Tuning a minibinder against a pyridoxamine 5'-phosphate oxidase domain protein

The target is a pyridoxamine 5'-phosphate oxidase N-terminal domain-containing protein from the Terrabacteria group, possibly just one domain of the full chain. Its binding site consists largely of loops, with contributions from strands and helices, and mixes charged, polar and aromatic side chains.

The target sequence is: MPSQEPRTDVDARYSSEGAAATPWPQARDALAAAELFWISTVRPDGRPHVTPLSALWQGGALYFSTGPAERKALNLQTNPEVVLTTGANLWDKGLDVVVEGTAVRVTDDARLRELAAAWEEKYGGFFHYDVGDGCFQHASGQAYVFAVAPRTAFGFAKGEPFSQTRYRFG

The starting design is an 85-residue helical minibinder: ETAAEKENKKARKFMRKAYKELRKLIKKVAISKKLKKKFFKEADAGYRASEEAFKDPDSDAKEYMILQATKLLRKIRKADKKAKQ

Backbone model:
Amino acid sequence: MPSQEPRTDVDARYSSEGAAATPWPQARDALAAAELFWISTVRPDGRPHVTPLSALWQGGALYFSTGPAERKALNLQTNPEVVLTTGANLWDKGLDVVVEGTAVRVTDDARLRELAAAWEEKYGGFFHYDVGDGCFQHASGQAYVFAVAPRTAFGFAKGEPFSQTRYRFG
Amino acid sequence: ETAAEKENKKARKFMRKAYKELRKLIKKVAISKKLKKKFFKEADAGYRASEEAFKDPDSDAKEYMILQATKLLRKIRKADKKAKQ
């Protein structure tokens, strides 16, 4: 499926007077270019858990990987709803992007090999993954790969004018 | 036993073995006593951190512990290469 253009709305209550919405292509390009993301997951007791990680933007979704015993992976077993965020840690400059969606495992080995190659290309070989049995594989074990198609996303343009934009998909 | 528990045990065992092999390597390389002491201290600290991460069900640091062991191995091998030139 091609990327759908989302319904895009600026929130005038939380934007500079007359600020325009940040177009989705700009937020999308920021997702593709960003090297560091933060993933938020929900523990079984409802407490949030947030950690940094690498991710790919490809074909209308974000992808991340995790070892099966990591807290975020355990959280996903009981609640697959996630938020992925990226943006420079700066007060008045840049664009922060938030993606809300459901994490769905990618288990097709051919697809995983494509993603592993894309990870290696994006991060200059810092991330190298072999593939087998529906997982990324390395000497110490395996990792699951998840896709997150946006349900809702937000763009927070910082500086003057500042703006808050919502993107709704479907 | 869950798949996550099985994977955790496997990775923990791998890390214990990895640090055992790192210590053996440090003993064998022809580098200064001062540098060997530094590498042993780094290996001991890394092993303890790794064990704590694998014991903690709330940990999200397990993959980082693997990376740290790999970085130490690289440092030791580089020092060994220099000592043999």
């Amino acid at each position: 499926m091609p990327s759908q253009e989302p319904r895009t709305d600026v929130d005038a209550r939380y934007s500079s007077e007359g600020a325009a919405a940040t177009p989705w292509p700009q937020a999308r390009d920021a997702l593709a270019a960003a090297e560091l993301f933060w993933i938020s997951t929900v523990r079984p007791d409802g407490r949030p858990h947030v950690t940094p990680l690498s991710a790919l933007w490809q074909g209308g979704a974000l992808y991340f990987s995790t070892g099966p015993a990591e807290r975020k992976a355990l959280n996903l077993q009981t609640n697959p709803e996630v938020v992925l965020t990226t943006g420079a840690n700066l007060w008045d400059k840049g664009l922060d992007v938030v993606v809300e969606g459901t994490a769905v495992r990618v288990t097709d080995d051919a697809r995983l090999r494509e993603l592993a190659a894309a990870w290696e290309e994006k991060y200059g070989g810092f991330f190298h993954y072999d593939v087998g049995d529906g997982c990324f594989q390395h000497a110490s074990g395996q990792a699951y790969v998840f896709a997150v198609a946006p349900r809702t996303a937000f763009g927070f343009a910082k500086g003057e004018p500042f703006s808050q934009t919502r993107y709704r998909f479907g | 036993e869950t798949a996550a528990e099985k994977e955790n045990k496997k990775a923990r065992k791998f890390m214990r073995k990895a640090y055992k092999e790192l210590r053996k390597l440090i003993k064998k390389v022809a580098i200064s006593k001062k540098l060997k002491k530094k590498f042993f201290k780094e290996a001991d600290a890394g092993y303890r951190a790794s064990e704590e991460a694998f014991k903690d069900p709330d940990s999200d640091a397990k993959e980082y512990m693997i990376l740290q062991a790999t970085k130490l191995l690289r440092k030791i091998r580089k020092a060994d290469k220099k000592a043999k030139q």

All structures here are computed, so every effect on binding is a prediction rather than a measurement. Each variant is compared with the parent sequence, the best design up to that point, and substitutions always refer to the binder.

With E63D in place, the binder is predicted to match the parent sequence. Binder E63, near the start of helix 3, hydrogen bonds through its backbone to target E70, despite their like charges. The shorter aspartate keeps that bond, rests against E70 and bonds to the backbone of target G67, while binder D60 gains contact with target R71. These additions bring no clear benefit, and E63 stays.

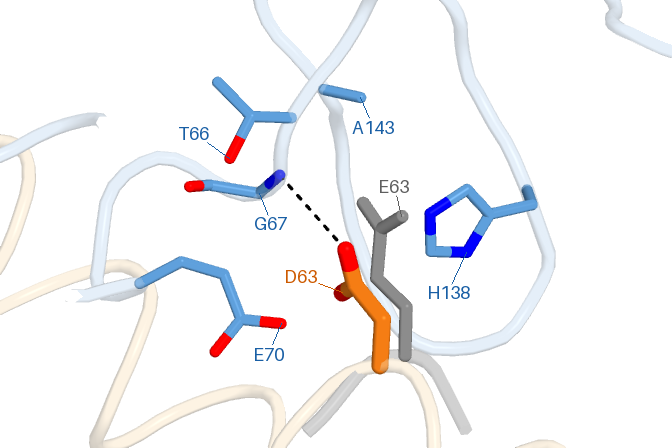
E63D near target G67, E70 and H138, with the old side chain in gray, the new one in orange and target residues in blue. Here and below, any dashes link polar atoms that lie close in one sampled model; the text follows the consensus of the predictions, so the two can differ.

For I66T, predicted affinity falls. Binder I66, on helix 3, lies against target S140, whereas the threonine variant cannot be placed reliably. A smaller, more polar side chain may fill this space less well.

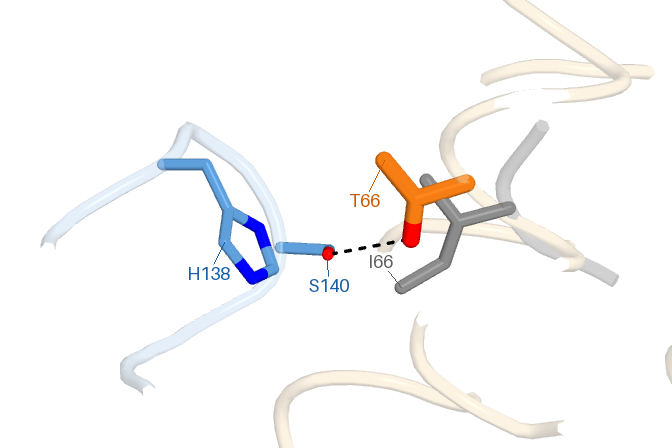
I66T beside target H138 and S140.

The modelled complex bearing F14H is likely looser than that of the parent sequence. Binder F14 extends from helix 1 onto target A139 and S140. Histidine leaves the binding geometry uncertain, which suggests that this loop prefers the larger, more hydrophobic ring.

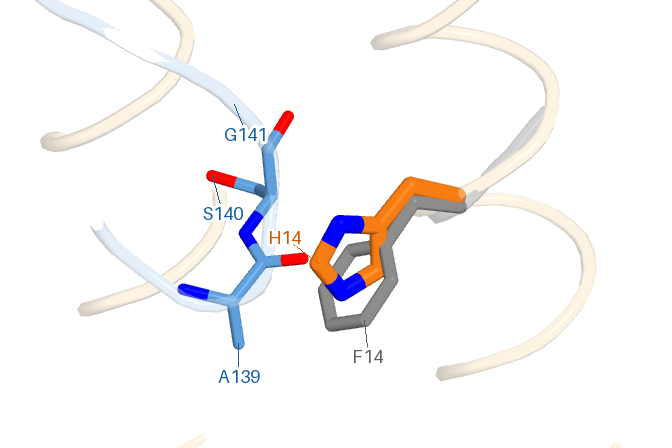
F14H overlaid on the parent sequence's pose, with target A139, S140 and G141.

Once E63R is introduced, the binder is expected to hold the target far more loosely. A positive charge looks like a natural partner for target E70, yet no dependable arrangement emerges. Arginine's bulk, the loss of the acid, or both may be responsible.

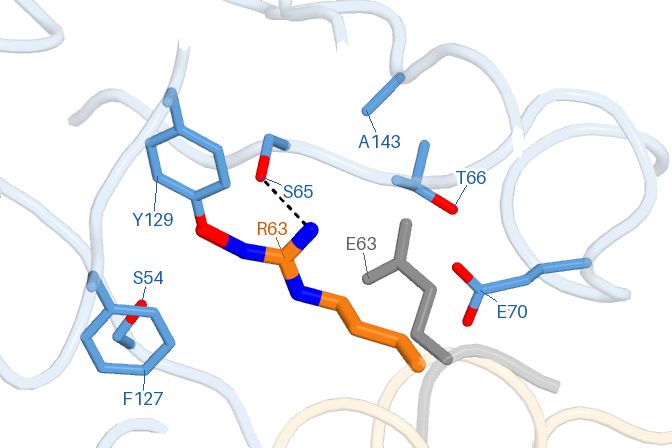
E63R among target S54, S65, E70, F127 and Y129.

With E63Q, the binder is predicted to underperform the parent sequence. Glutamine keeps roughly the shape of glutamate and removes the like charge beside target E70, but its contacts are unresolved. The negative charge itself seems useful.

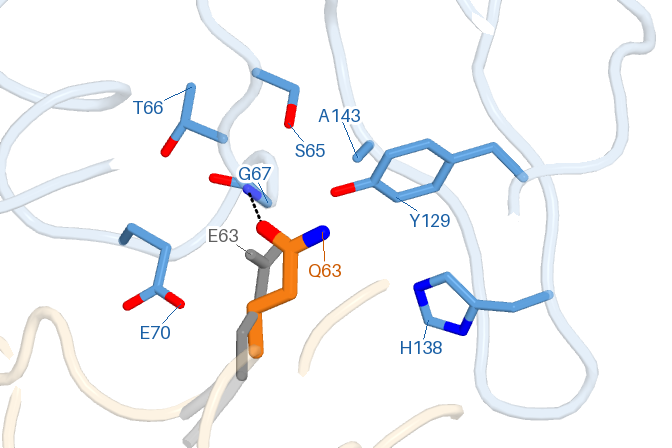
E63Q near target S65, G67, E70 and Y129.

Computed affinity diminishes with K62Q. Binder K62, on helix 3, hydrogen bonds to the backbone of target A69, lies along target E70 and bonds to it through its own backbone. The variant has no settled placement, perhaps because glutamine lacks lysine's reach and its positive charge beside that acid.

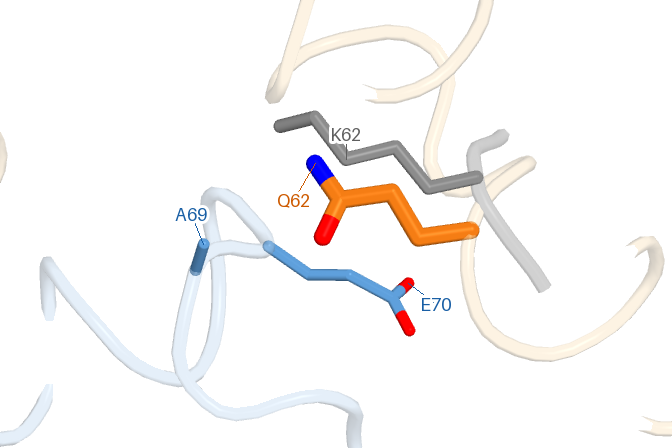
K62Q beside target A69 and E70.

The complex carrying E63K is predicted to be far looser. The model cannot say whether the backbone bond to target E70 survives. Lysine echoes arginine, suggesting that reversing this charge costs more than neutralizing it.

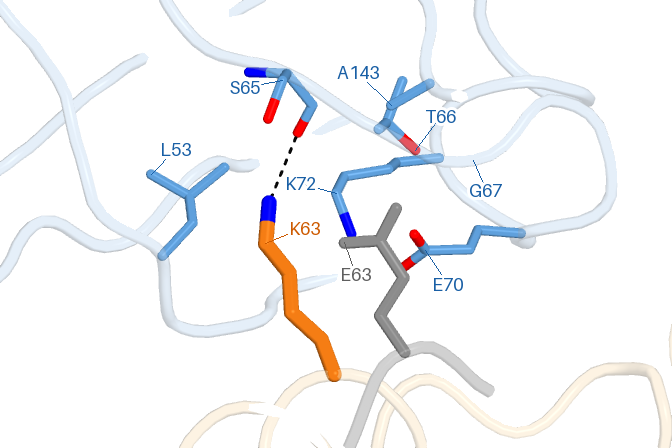
E63K among target L53, S65, E70 and K72.

Once E63P is made, modelled binding is far weaker. Proline lacks both the acid and the backbone NH that probably bonds to target E70. Either loss could matter, though the structure is too uncertain to tell. The starting design remains the parent sequence.

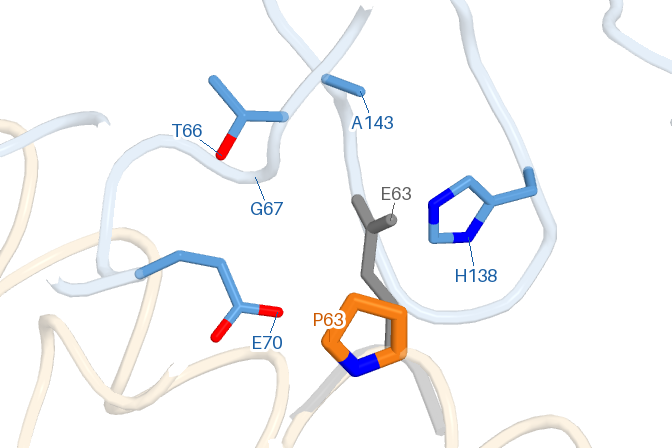
E63P overlaid on the parent sequence's pose, with target G67, E70 and H138.

With S59N in place, the binder is predicted to outbind the parent sequence by a wide margin. Binder S59, in the loop before helix 3, shares a backbone-to-backbone hydrogen bond with target R71. Asparagine merely grazes target E70, but the whole binder shifts. Binder F14 gains target F126 and H138, and binder A18 also reaches F126. Meanwhile, binder E7 stops packing against target Q142, binder N8 leaves target A69, and binder P57 loses its bond to R71.

The gain plausibly comes from this new seating against aromatic residues, since asparagine's own contacts explain little. S59N is carried forward.

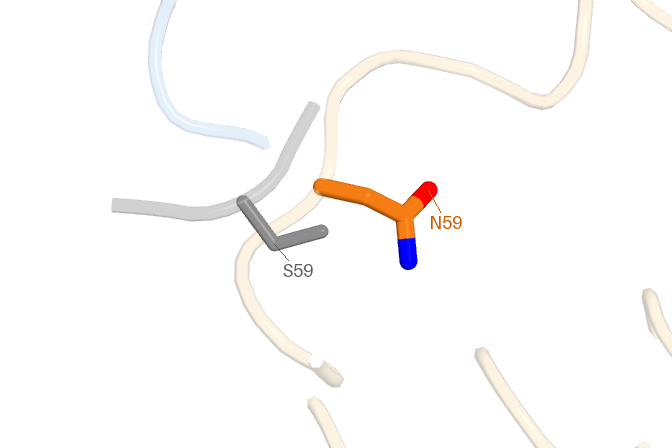
S59N, with no target residue near enough to be drawn.

For E63I, predicted affinity drops sharply. In the shifted parent sequence, binder E63 rests on target L53 and hydrogen bonds to target S54, S65 and Y129, including the S54 backbone. Isoleucine's side chain can make none of those bonds, which may explain why the variant finds no reliable fit.

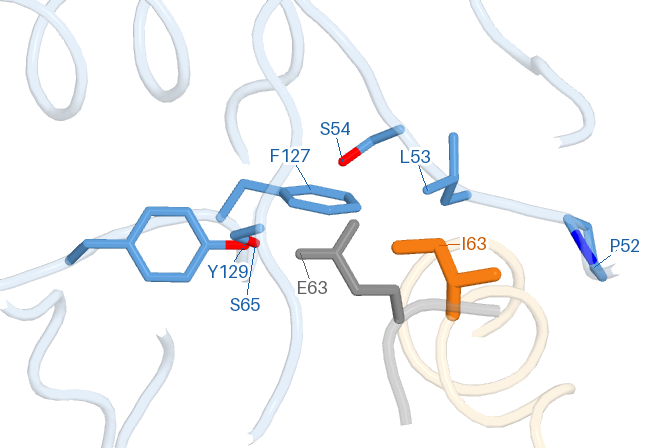
E63I among target L53, S54, S65 and Y129.

The modelled complex bearing E63D+M65A is likely much tighter. Binder D63 keeps the contacts with target L53 and S54 but gives up the bonds to S65 and Y129. Binder position 65, also on helix 3, makes no consistent target contact as either methionine or alanine.

The contacts do not explain the gain. E63D alone was neutral, but that was before the binder shifted, so neither substitution can take the credit. Both enter the parent sequence.

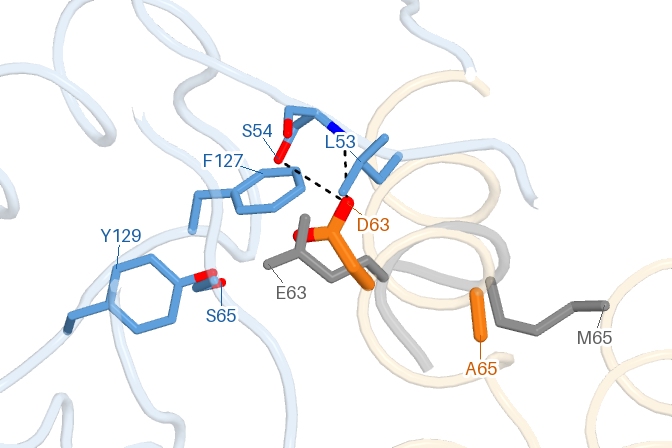
E63D+M65A, with target L53, S54, S65, F127 and Y129.

Once A4Y is added, the binder is expected to hold the target more tightly. This helix 1 position only brushes target A69, before and after. Farther away, binder D58 gains a salt bridge with target R43 and a bond from its backbone to target H49, so tyrosine may act indirectly. A4Y is kept.

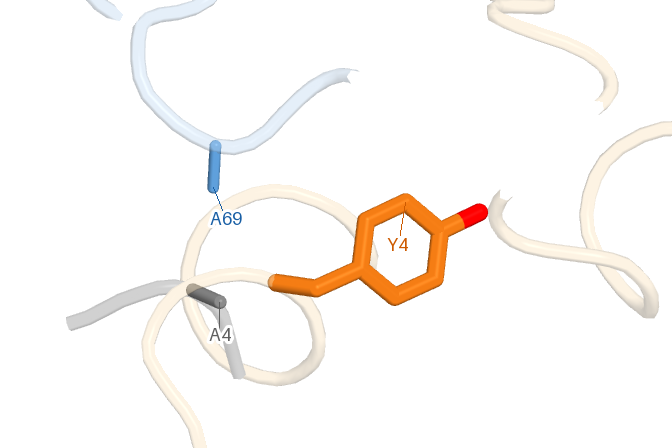
A4Y beside target A69.

With E7V+D63V, the binder is predicted to fall far short of the parent sequence. Binder E7, on helix 1, lies across target G67, P68 and A69 and bonds to the A69 backbone, while binder D63 bonds to target S54. Valine side chains cannot supply these bonds, and the variant's placement is unclear. The cost cannot be divided between the two substitutions.

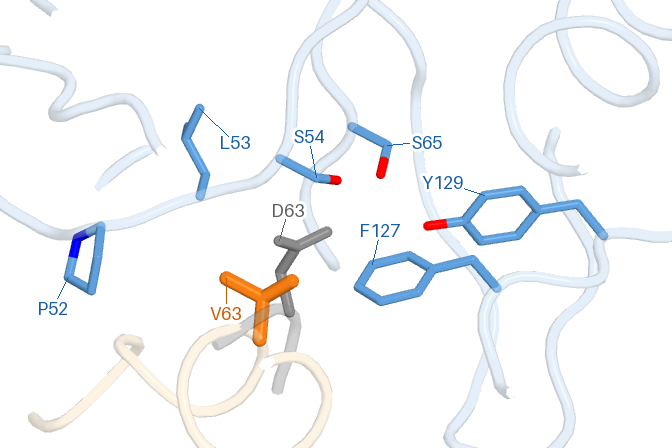
D63V among target L53, S54, S65 and Y129.

Computed affinity is greatly diminished by D63L. Leucine resembles aspartate in shape and could in principle suit target L53, but no trustworthy structure results. As with isoleucine, hydrophobic surface seems a poor trade for hydrogen bonds to target S54.

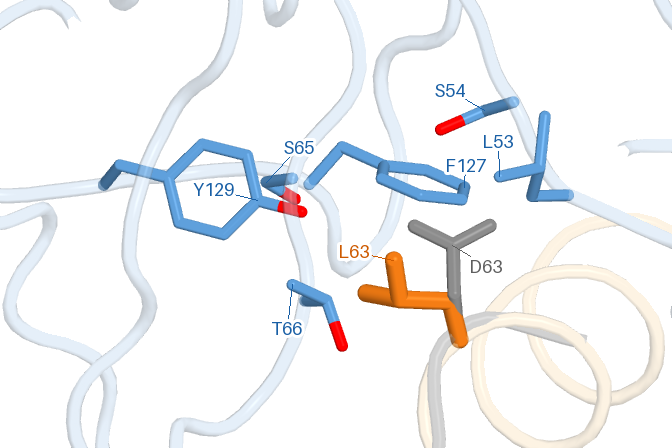
D63L near target L53, S54, S65 and F127.

The modelled complex with A69I is likely about as tight as that of the parent sequence. Binder position 69, on helix 3, touches target F126 with either side chain. With isoleucine, however, binder L22 loses F126 and binder L73 loses target G125, so the added bulk may simply displace other packing. Alanine stays.

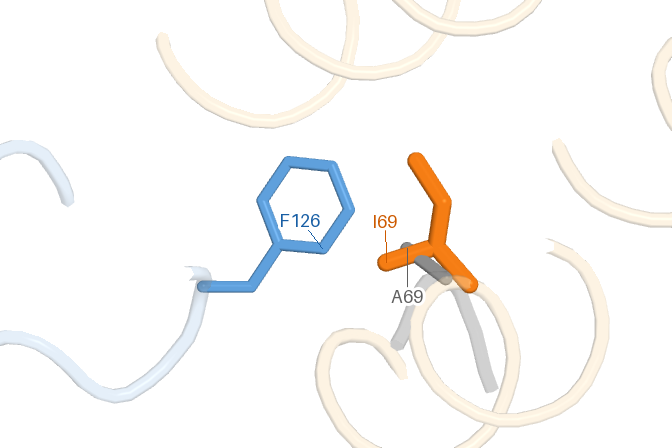
A69I beside target F126.

The best design overall carries A4Y+S59N+E63D+M65A. It is predicted to bind far better than the starting design, and its interface is modelled with confidence.

Its sequence is: ETAYEKENKKARKFMRKAYKELRKLIKKVAISKKLKKKFFKEADAGYRASEEAFKDPDNDAKDYAILQATKLLRKIRKADKKAKQ

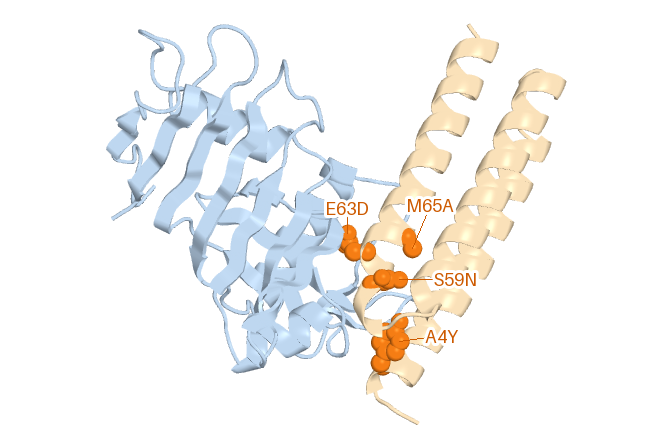
The final complex, with the target in pale blue, the binder in pale orange and the side chains changed by A4Y+S59N+E63D+M65A as orange spheres.

For this target, the predictions favor an acidic stretch where the binder's loop enters helix 3. Binder D58 pairs with target R43 and R71, binder D60 pairs with target K72, and binder D63 hydrogen bonds to target S54. Lysine is preferred to glutamine at binder position 62. Further polar contacts come from binder E7 at target A69 and binder R74 at target E35.

They also favor hydrophobic cover around target F126, F127 and H138. Binder F14 and I66 both fare better than their more polar replacements, and binder A18, L22, L67, A69 and L73 complete the patch. Asparagine at binder position 59 and tyrosine at 4 help despite scant contact, apparently by influencing how the binder sits.

The main thing to avoid is losing the acid at binder position 63. Glutamine is predicted to weaken binding there, and positive residues, proline and branched hydrophobic side chains to weaken it greatly. Keep aspartate or glutamate in that spot, even when a nearby target acid makes a charge swap look attractive.